# Reshaping a minibinder against an Actinomadura head-tail adaptor

The target is a head-tail adaptor protein from Actinomadura, or possibly one domain of it. Its site comprises a helix, neighbouring strands and their loops, which our 80-residue minibinder meets mainly with a four-stranded sheet.

Target sequence: MGNPVGAVMGLLAATLGPDSLTVIQPGPTDAHGDPAGPDARALVAGCQVQPAGSTENNDSGDTVTTRMRVYAPAYAPVTATSRIEWNTLPWDVEGEPQVWPGPTGAPHHMEFVIVRTTG

Starting binder: SLKDLPESQLKLVKTFMPDKIAEDLFKKVKEKYGAEVVNVVPISGSLLFIFKDKDGNEVRVVVDNDLNMRIQIKPGPKNQ

Predicted structure:
Amino acid sequence: MGNPVGAVMGLLAATLGPDSLTVIQPGPTDAHGDPAGPDARALVAGCQVQPAGSTENNDSGDTVTTRMRVYAPAYAPVTATSRIEWNTLPWDVEGEPQVWPGPTGAPHHMEFVIVRTTG
Amino acid sequence: SLKDLPESQLKLVKTFMPDKIAEDLFKKVKEKYGAEVVNVVPISGSLLFIFKDKDGNEVRVVVDNDLNMRIQIKPGPKNQ
Repeated sequence: MGNPVGAVMGLLAATLGPDSLTVIQPGPTDAHGDPAGPDARALVAGCQVQPAGSTENNDSGDTVTTRMRVYAPAYAPVTATSRIEWNTLPWDVEGEPQVWPGPTGAPHHMEFVIVRTTG
Repeated sequence: SLKDLPESQLKLVKTFMPDKIAEDLFKKVKEKYGAEVVNVVPISGSLLFIFKDKDGNEVRVVVDNDLNMRIQIKPGPKNQ
């Protein structure tokens, strides 16, 4: 039988999201639209990233839009203007991140969709 | 049912709760909402169960480590 401490730590780890992502907030721009300061970057662990479908748009060529649904800790610093690095690739946030309550009614996790277009 | 889950999700559920609790949850959601389990998401120390009905509505059940539960509905993408 397993070590009781190891069993407890295994259960805790199994219920944390296994994915990490980097949240990027674009830095400010000047009056000409040029960068005027650095982007802010934050690592967010404890996420779960799942496929959310892909679409192929043949009207303007062979482009593919790939979507992933992200489940993140409730207080992750993600907004609709954030960019995401995950799986060594850049993604954009689609729509507004939504915070969902847990059994106590307190914020429990955040959900949002990230998209990447290739073509 | 538990048998419909991918192996990795089945392992998560079996580790997190007794089979009878999971089976009772799935049965009650099916009976009350007509929804079947389609996803189990480990997040924030909990399991989020996602069920879908035939119209694409999602029944979402967050189950914490003490087996307290919260049920919420996410309406499906109806063309209405």

Every structure and outcome here comes from computation, with nothing measured at the bench. Each mutant is built on the current lead, initially the starting binder, and compared with it. Replacements are always in the binder, and the residues they contact are the target's.

## N65Y

Asn65, in a binder loop, only grazes target Leu11. As a result of N65Y, predicted affinity is neither gained nor lost, so the lead stays. The tyrosine packs against Leu11, as binder Thr15 now does, but these contacts apparently add little.

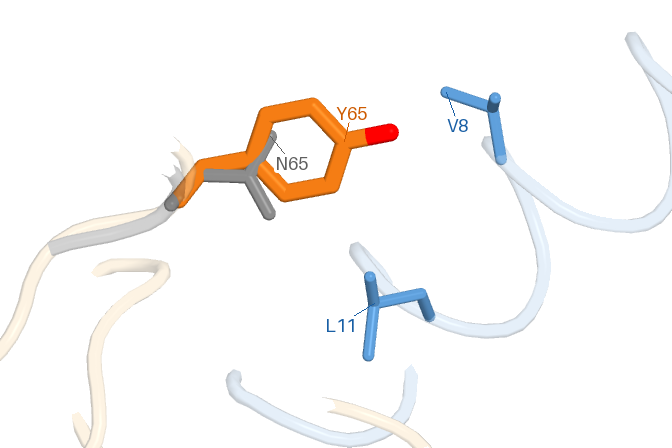
N65Y near target Val8 and Leu11, with the old side chain gray, the new one orange and target residues blue. Here and below, any dashes link polar atoms that lie close in one sampled model; the text goes by what most predictions agree on, which may be fewer bonds.

## N39I, I43V and M69E

Asn39 hydrogen-bonds to target Gln50, and Met69 brushes Pro103. Ile43 packs against Tyr71, Ala72 and His109 and makes a backbone hydrogen bond with target Thr15. According to the prediction, these replacements make the binder worse at holding the target. Ile39 offers Gln50 only packing, Val43 loses Ala72, and Glu69 remains peripheral. Either lost contact could be responsible.

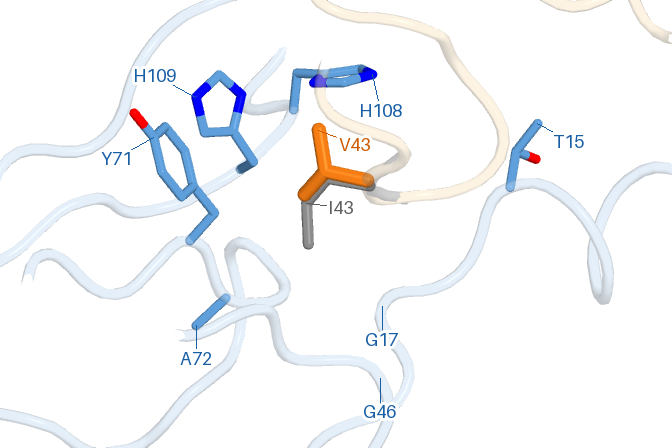
I43V amid target Thr15, Tyr71, Ala72 and His109.

## L12V, I43V and L48F

Alongside Ile43, this mutant changes binder Leu12, which rests on target Ala14, and Leu48, which rests on Tyr71. The takeaway is that modelled binding deteriorates sharply. No reliable pose emerges, so I cannot separate the effects of shortening two side chains and enlarging another.

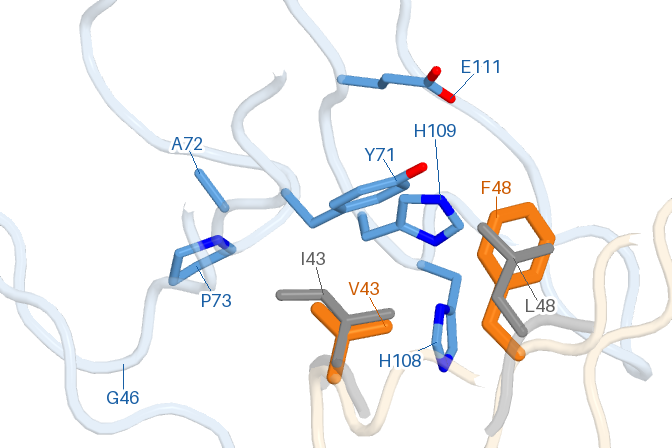
I43V and L48F near target Tyr71, Ala72 and His109.

## S46G

Ser46, on the binder's second strand, packs against target His108 and hydrogen-bonds to it. Introduced into the binder, S46G leaves predicted affinity severely compromised. The docking becomes uncertain, plausibly because glycine removes the hydroxyl and loosens the strand.

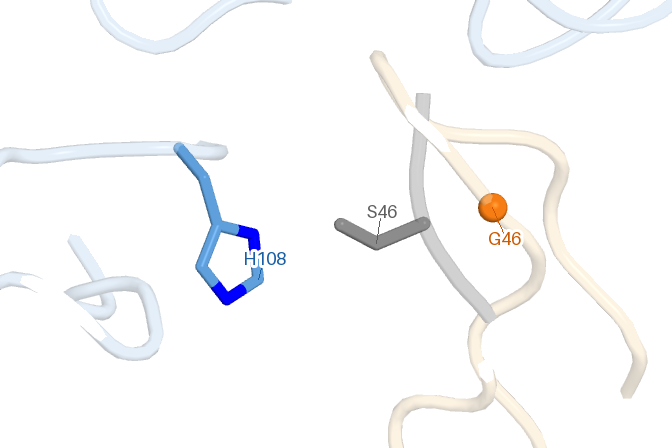
S46G beside target His108.

## L48D

Leu48 lays a hydrophobic side chain against target Tyr71. As a result of L48D, much of the predicted affinity is lost. The model finds no convincing placement. A carboxylate is costly to bury and probably replaces leucine's fit against the ring poorly.

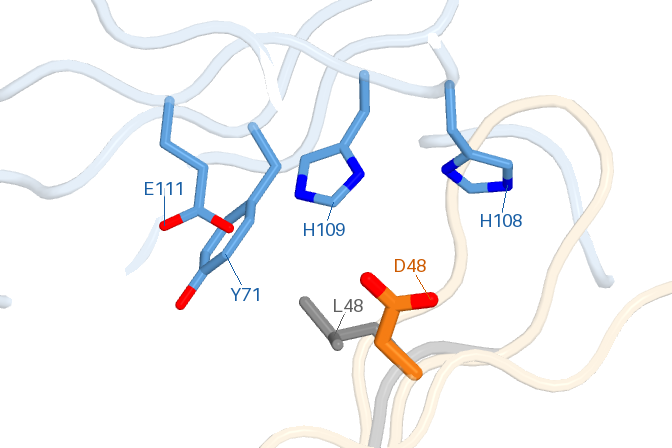
L48D, overlaid on the earlier design's pose, near target Tyr71, His108, His109 and Glu111.

## M69K

Met69, on the fourth strand, scarcely reaches target Pro103. According to the prediction, M69K makes the binder no better or worse at holding the target, and it is not kept. Lysine makes equally little contact, which probably explains the tolerance.

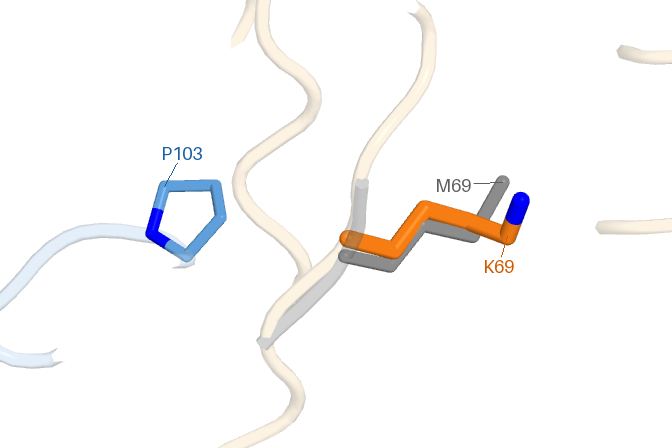
M69K beside target Pro103.

## I43S, N68W and K74L

Ile43 lies against target Tyr71, Ala72 and His109, and Asn68 against Pro103. Lys74 packs on Trp100, close to the like-charged target Arg69. Here, computed binding deteriorates badly, with no dependable pose. Losing Ile43's hydrophobic bulk is a reasonable suspect, although the other replacements may contribute.

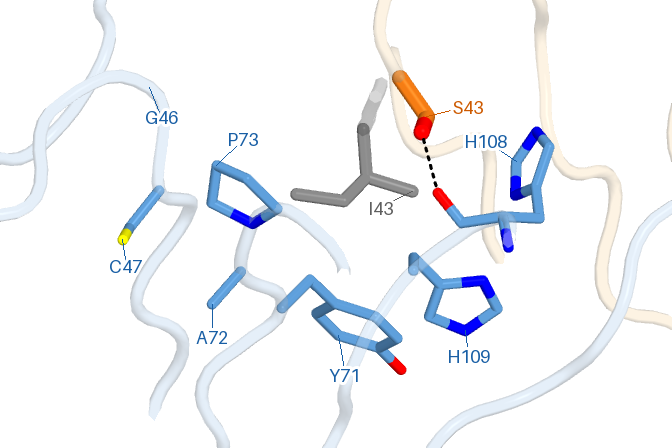
I43S near target Tyr71, Ala72 and His109.

## S44W

Ser44, in a binder loop, packs against target His108 and hydrogen-bonds to its backbone. With S44W, predicted affinity is compromised. Tryptophan reaches target Gly46, Pro73 and His109, but the serine's bond disappears, and binder Ile43 loses both Ala72 and its backbone bond to target Thr15. The large ring seems to unseat its neighbour.

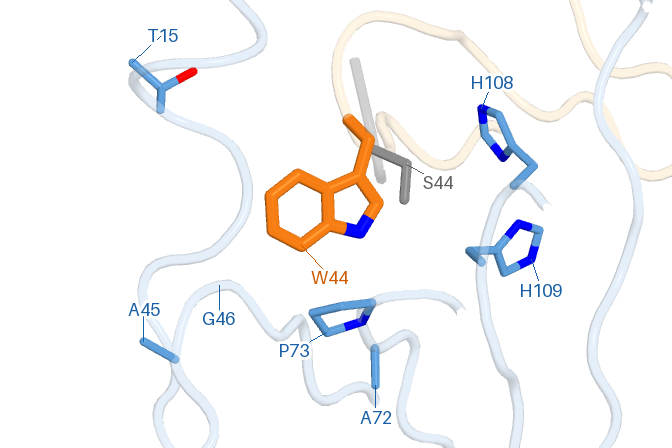
S44W among target Gly46, Pro73, His108 and His109.

## S46T

Ser46 presents its hydroxyl to target His108. As a result of S46T, affinity is expected to fall. Threonine keeps the hydrogen bond, yet binder Val62 loses His108 and Asn68 loses Pro103. Taken with the glycine mutant, this suggests that the position needs a hydroxyl but has little room for an extra methyl.

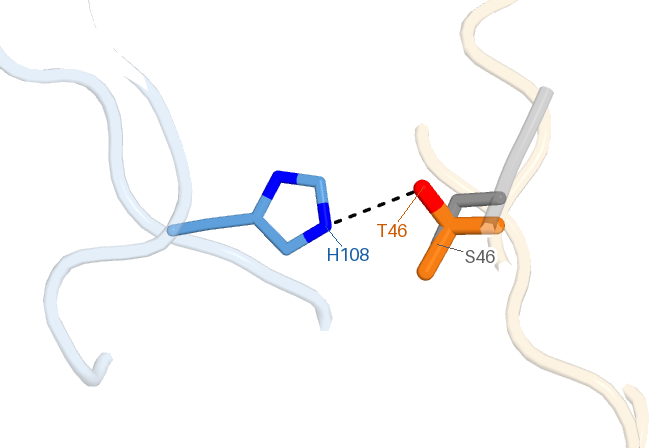
S46T next to target His108.

## I43M

This time Ile43, the partner of target Thr15, Tyr71, Ala72 and His109, is replaced alone. According to the prediction, I43M makes the binder far worse at holding the target. The pose shifts, with methionine touching Tyr71, His108 and His109 but losing Ala72 and the Thr15 backbone bond. Binder Ser44 also lets go of His108. I infer that isoleucine's shape matters as well as its hydrophobicity.

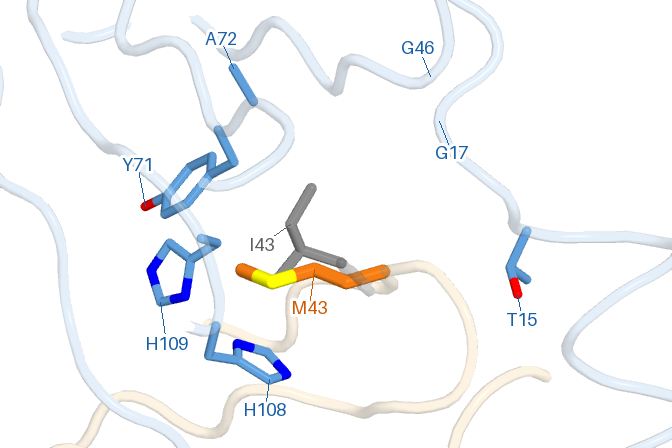
I43M amid target Thr15, Tyr71, Ala72, His108 and His109.

## I43V, K52Q and Q72K

Besides Ile43, this mutant replaces Lys52, which has no persistent target contact, and Gln72, which packs against Trp100 and Pro101. The upshot is that modelled binding deteriorates greatly. Val43 again misses Ala72, Gln52 stays out of contact, and Lys72 keeps the glutamine's partners. Binder Arg60 now approaches target Arg69, so charge repulsion may compound the poorer packing.

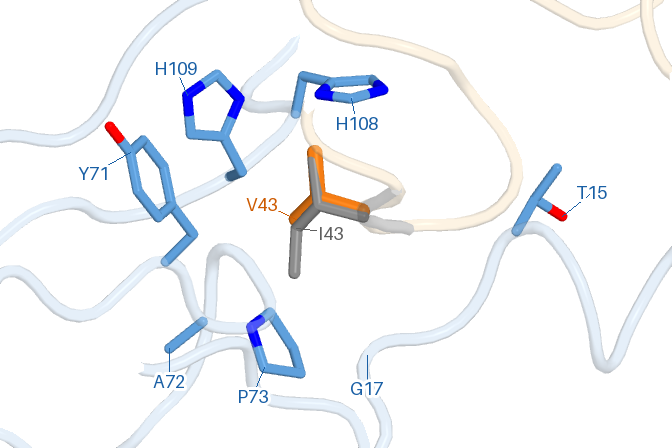
I43V near target Thr15, Tyr71, Ala72 and His109.

## V41T, V62M and M69S

Val41 packs against target Gln48 and Tyr71, Val62 against Pro103 and His108, and Met69 only skims Pro103. Together, these replacements leave predicted affinity heavily compromised. Without a trustworthy pose, I can only suspect the added polarity at 41 or the added length at 62.

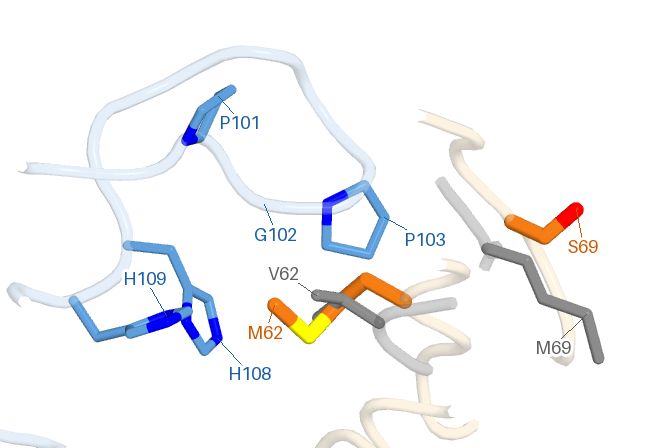
V62M and M69S near target Pro103 and His108.

## F16V

Phe16, on the binder's first helix, packs against target Thr15. As a result of F16V, predicted affinity is gained, and this mutant becomes the current lead. Valine hardly reaches Thr15, so the contacts do not explain the gain. Perhaps the smaller side chain lets the helices settle more comfortably.

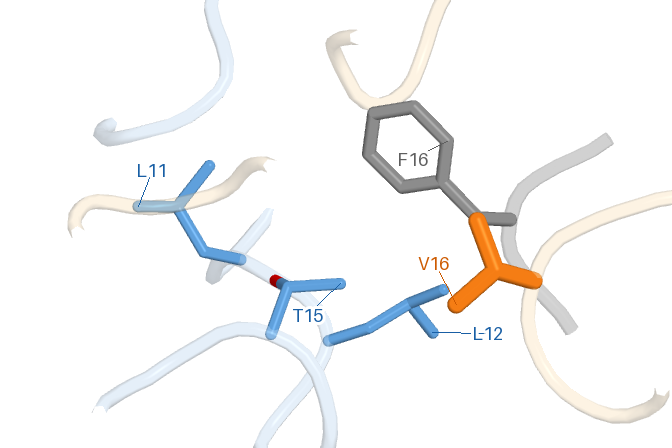
F16V facing target Leu11, Leu12 and Thr15.

## P42E

In the starting complex, Pro42 on the first strand packs against target Thr15 and Gln48. According to the prediction, P42E makes the current lead much worse at holding the target. Glutamate touches target Leu16 instead, binder Ile43 and Gly45 lose their backbone bonds to Thr15, and binder Leu12 leaves Ala14. Proline's rigidity probably holds this segment in its bonding conformation.

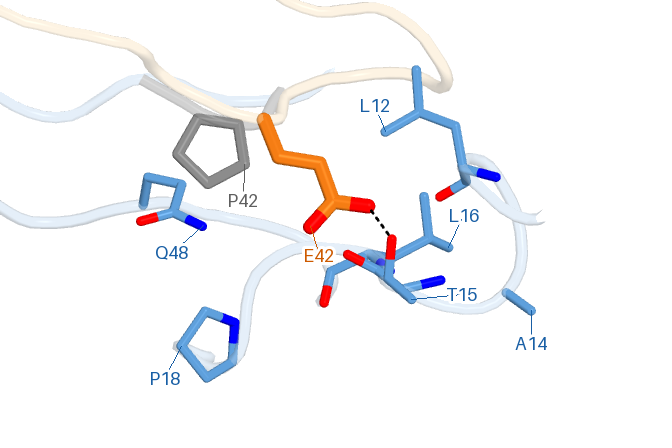
P42E near target Ala14, Thr15, Leu16 and Gln48.

## N39T, V41L and R70Y

Asn39 hydrogen-bonds to target Gln50, Val41 sits against Gln48 and Tyr71, and Arg70 runs along Pro101, Gly102 and Pro103. The takeaway for this trio is that computed binding deteriorates steeply. The binder has no well-defined placement, and no single replacement can be blamed.

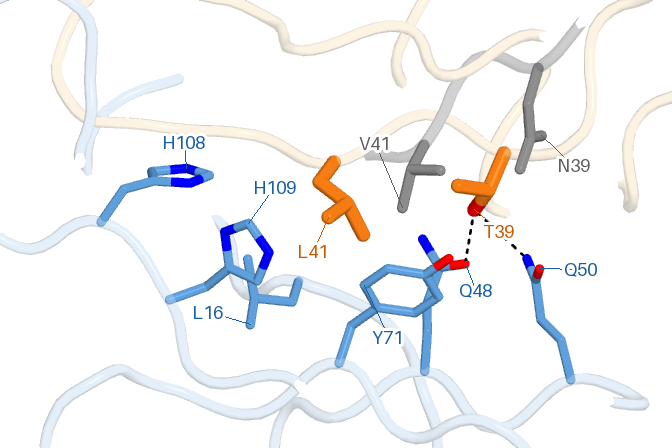
V41L and N39T near target Gln48, Gln50 and Tyr71.

## L48I

Leu48, which packs against target Tyr71, is exchanged for its isomer. Introduced into the binder, L48I leaves predicted affinity strongly compromised. Isoleucine keeps Tyr71 and adds His109, but binder Arg60 and Lys74 lose Trp100, and Ser44 stops packing on His108. Branching nearer the backbone may alter how the whole sheet sits.

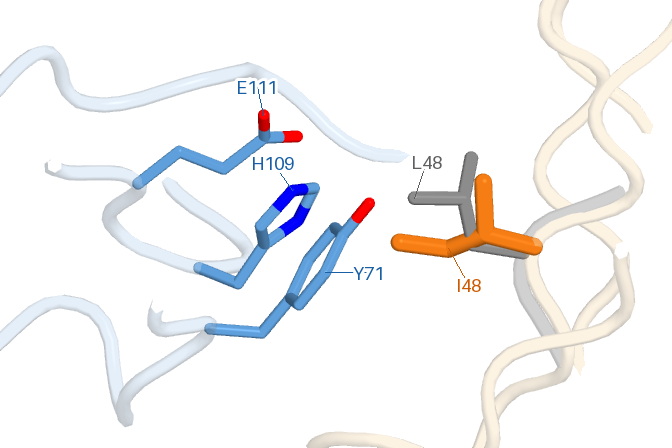
L48I against target Tyr71, His109 and Glu111.

## G45Y, D64S and N68K

Gly45, in a binder loop, makes a backbone hydrogen bond with target Thr15, while Asp64 and Asn68 pack against Pro103. As a result of these replacements, predicted affinity is gained, and all three join F16V in the current lead. Tyr45 keeps the backbone bond and packs onto target Leu12 and Leu16. Ser64 largely withdraws from Pro103, while Lys68 stays against it. Covering the leucines is an attractive explanation, but no mutant isolates it.

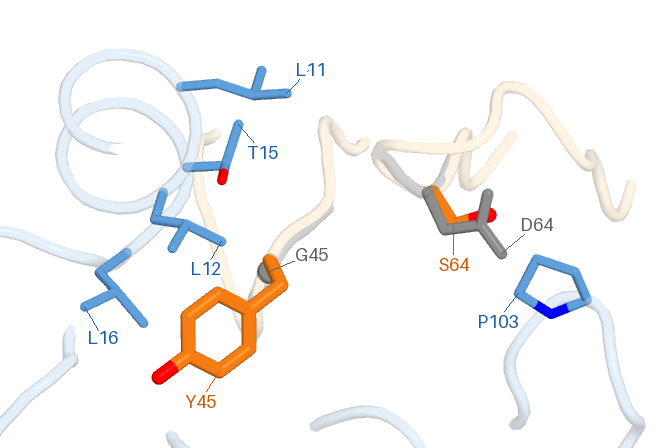
G45Y and D64S with target Leu12, Thr15, Leu16 and Pro103.

## What this target wants from a binder

The best design carries F16V, G45Y, D64S and N68K, and is predicted to bind far better than the starting binder, with a confidently modelled interface.

Final binder: SLKDLPESQLKLVKTVMPDKIAEDLFKKVKEKYGAEVVNVVPISYSLLFIFKDKDGNEVRVVVSNDLKMRIQIKPGPKNQ

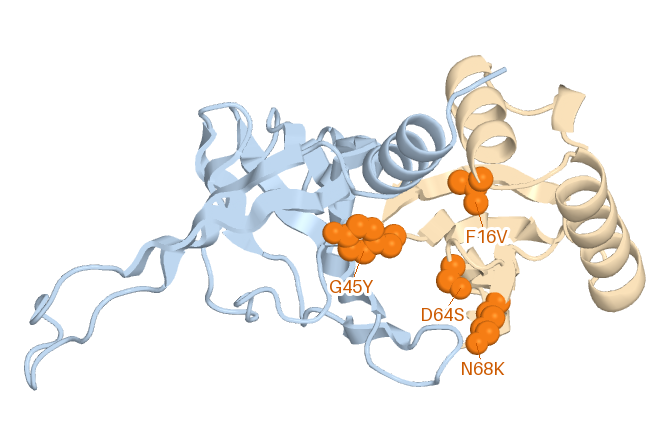
The final complex, with the target pale blue, the binder pale orange and side chains that differ from the start as orange spheres.

The predictions favor a precisely shaped core from binder positions 42 to 48, with backbone hydrogen bonds to target Thr15. They favor proline at 42, isoleucine at 43 against Tyr71, Ala72 and His109, small serines at 44 and 46 bonding to His108, and leucine at 48 against Tyr71. Beside this core, they prefer valine to phenylalanine at 16 and support tyrosine at 45, at least together with Ser64 and Lys68.

Farther out, the best model retains binder Asn39 at target Gln50, Val41 at Gln48 and Tyr71, and Val62 at Pro103 and His108. Binder Arg60 forms a salt bridge with Glu111, while Arg70, Gln72 and Lys74 cover the target from Trp100 to Pro103. None of these was tested alone. Binder positions 65 and 69 each tolerate a single replacement without predicted benefit.

The predictions argue against acidic residues at 42 or 48, a bulky ring at 44 and glycine at 46. Even conservative replacements at 43, 46 and 48 fare poorly, and new contacts do not appear to compensate for disturbing this core.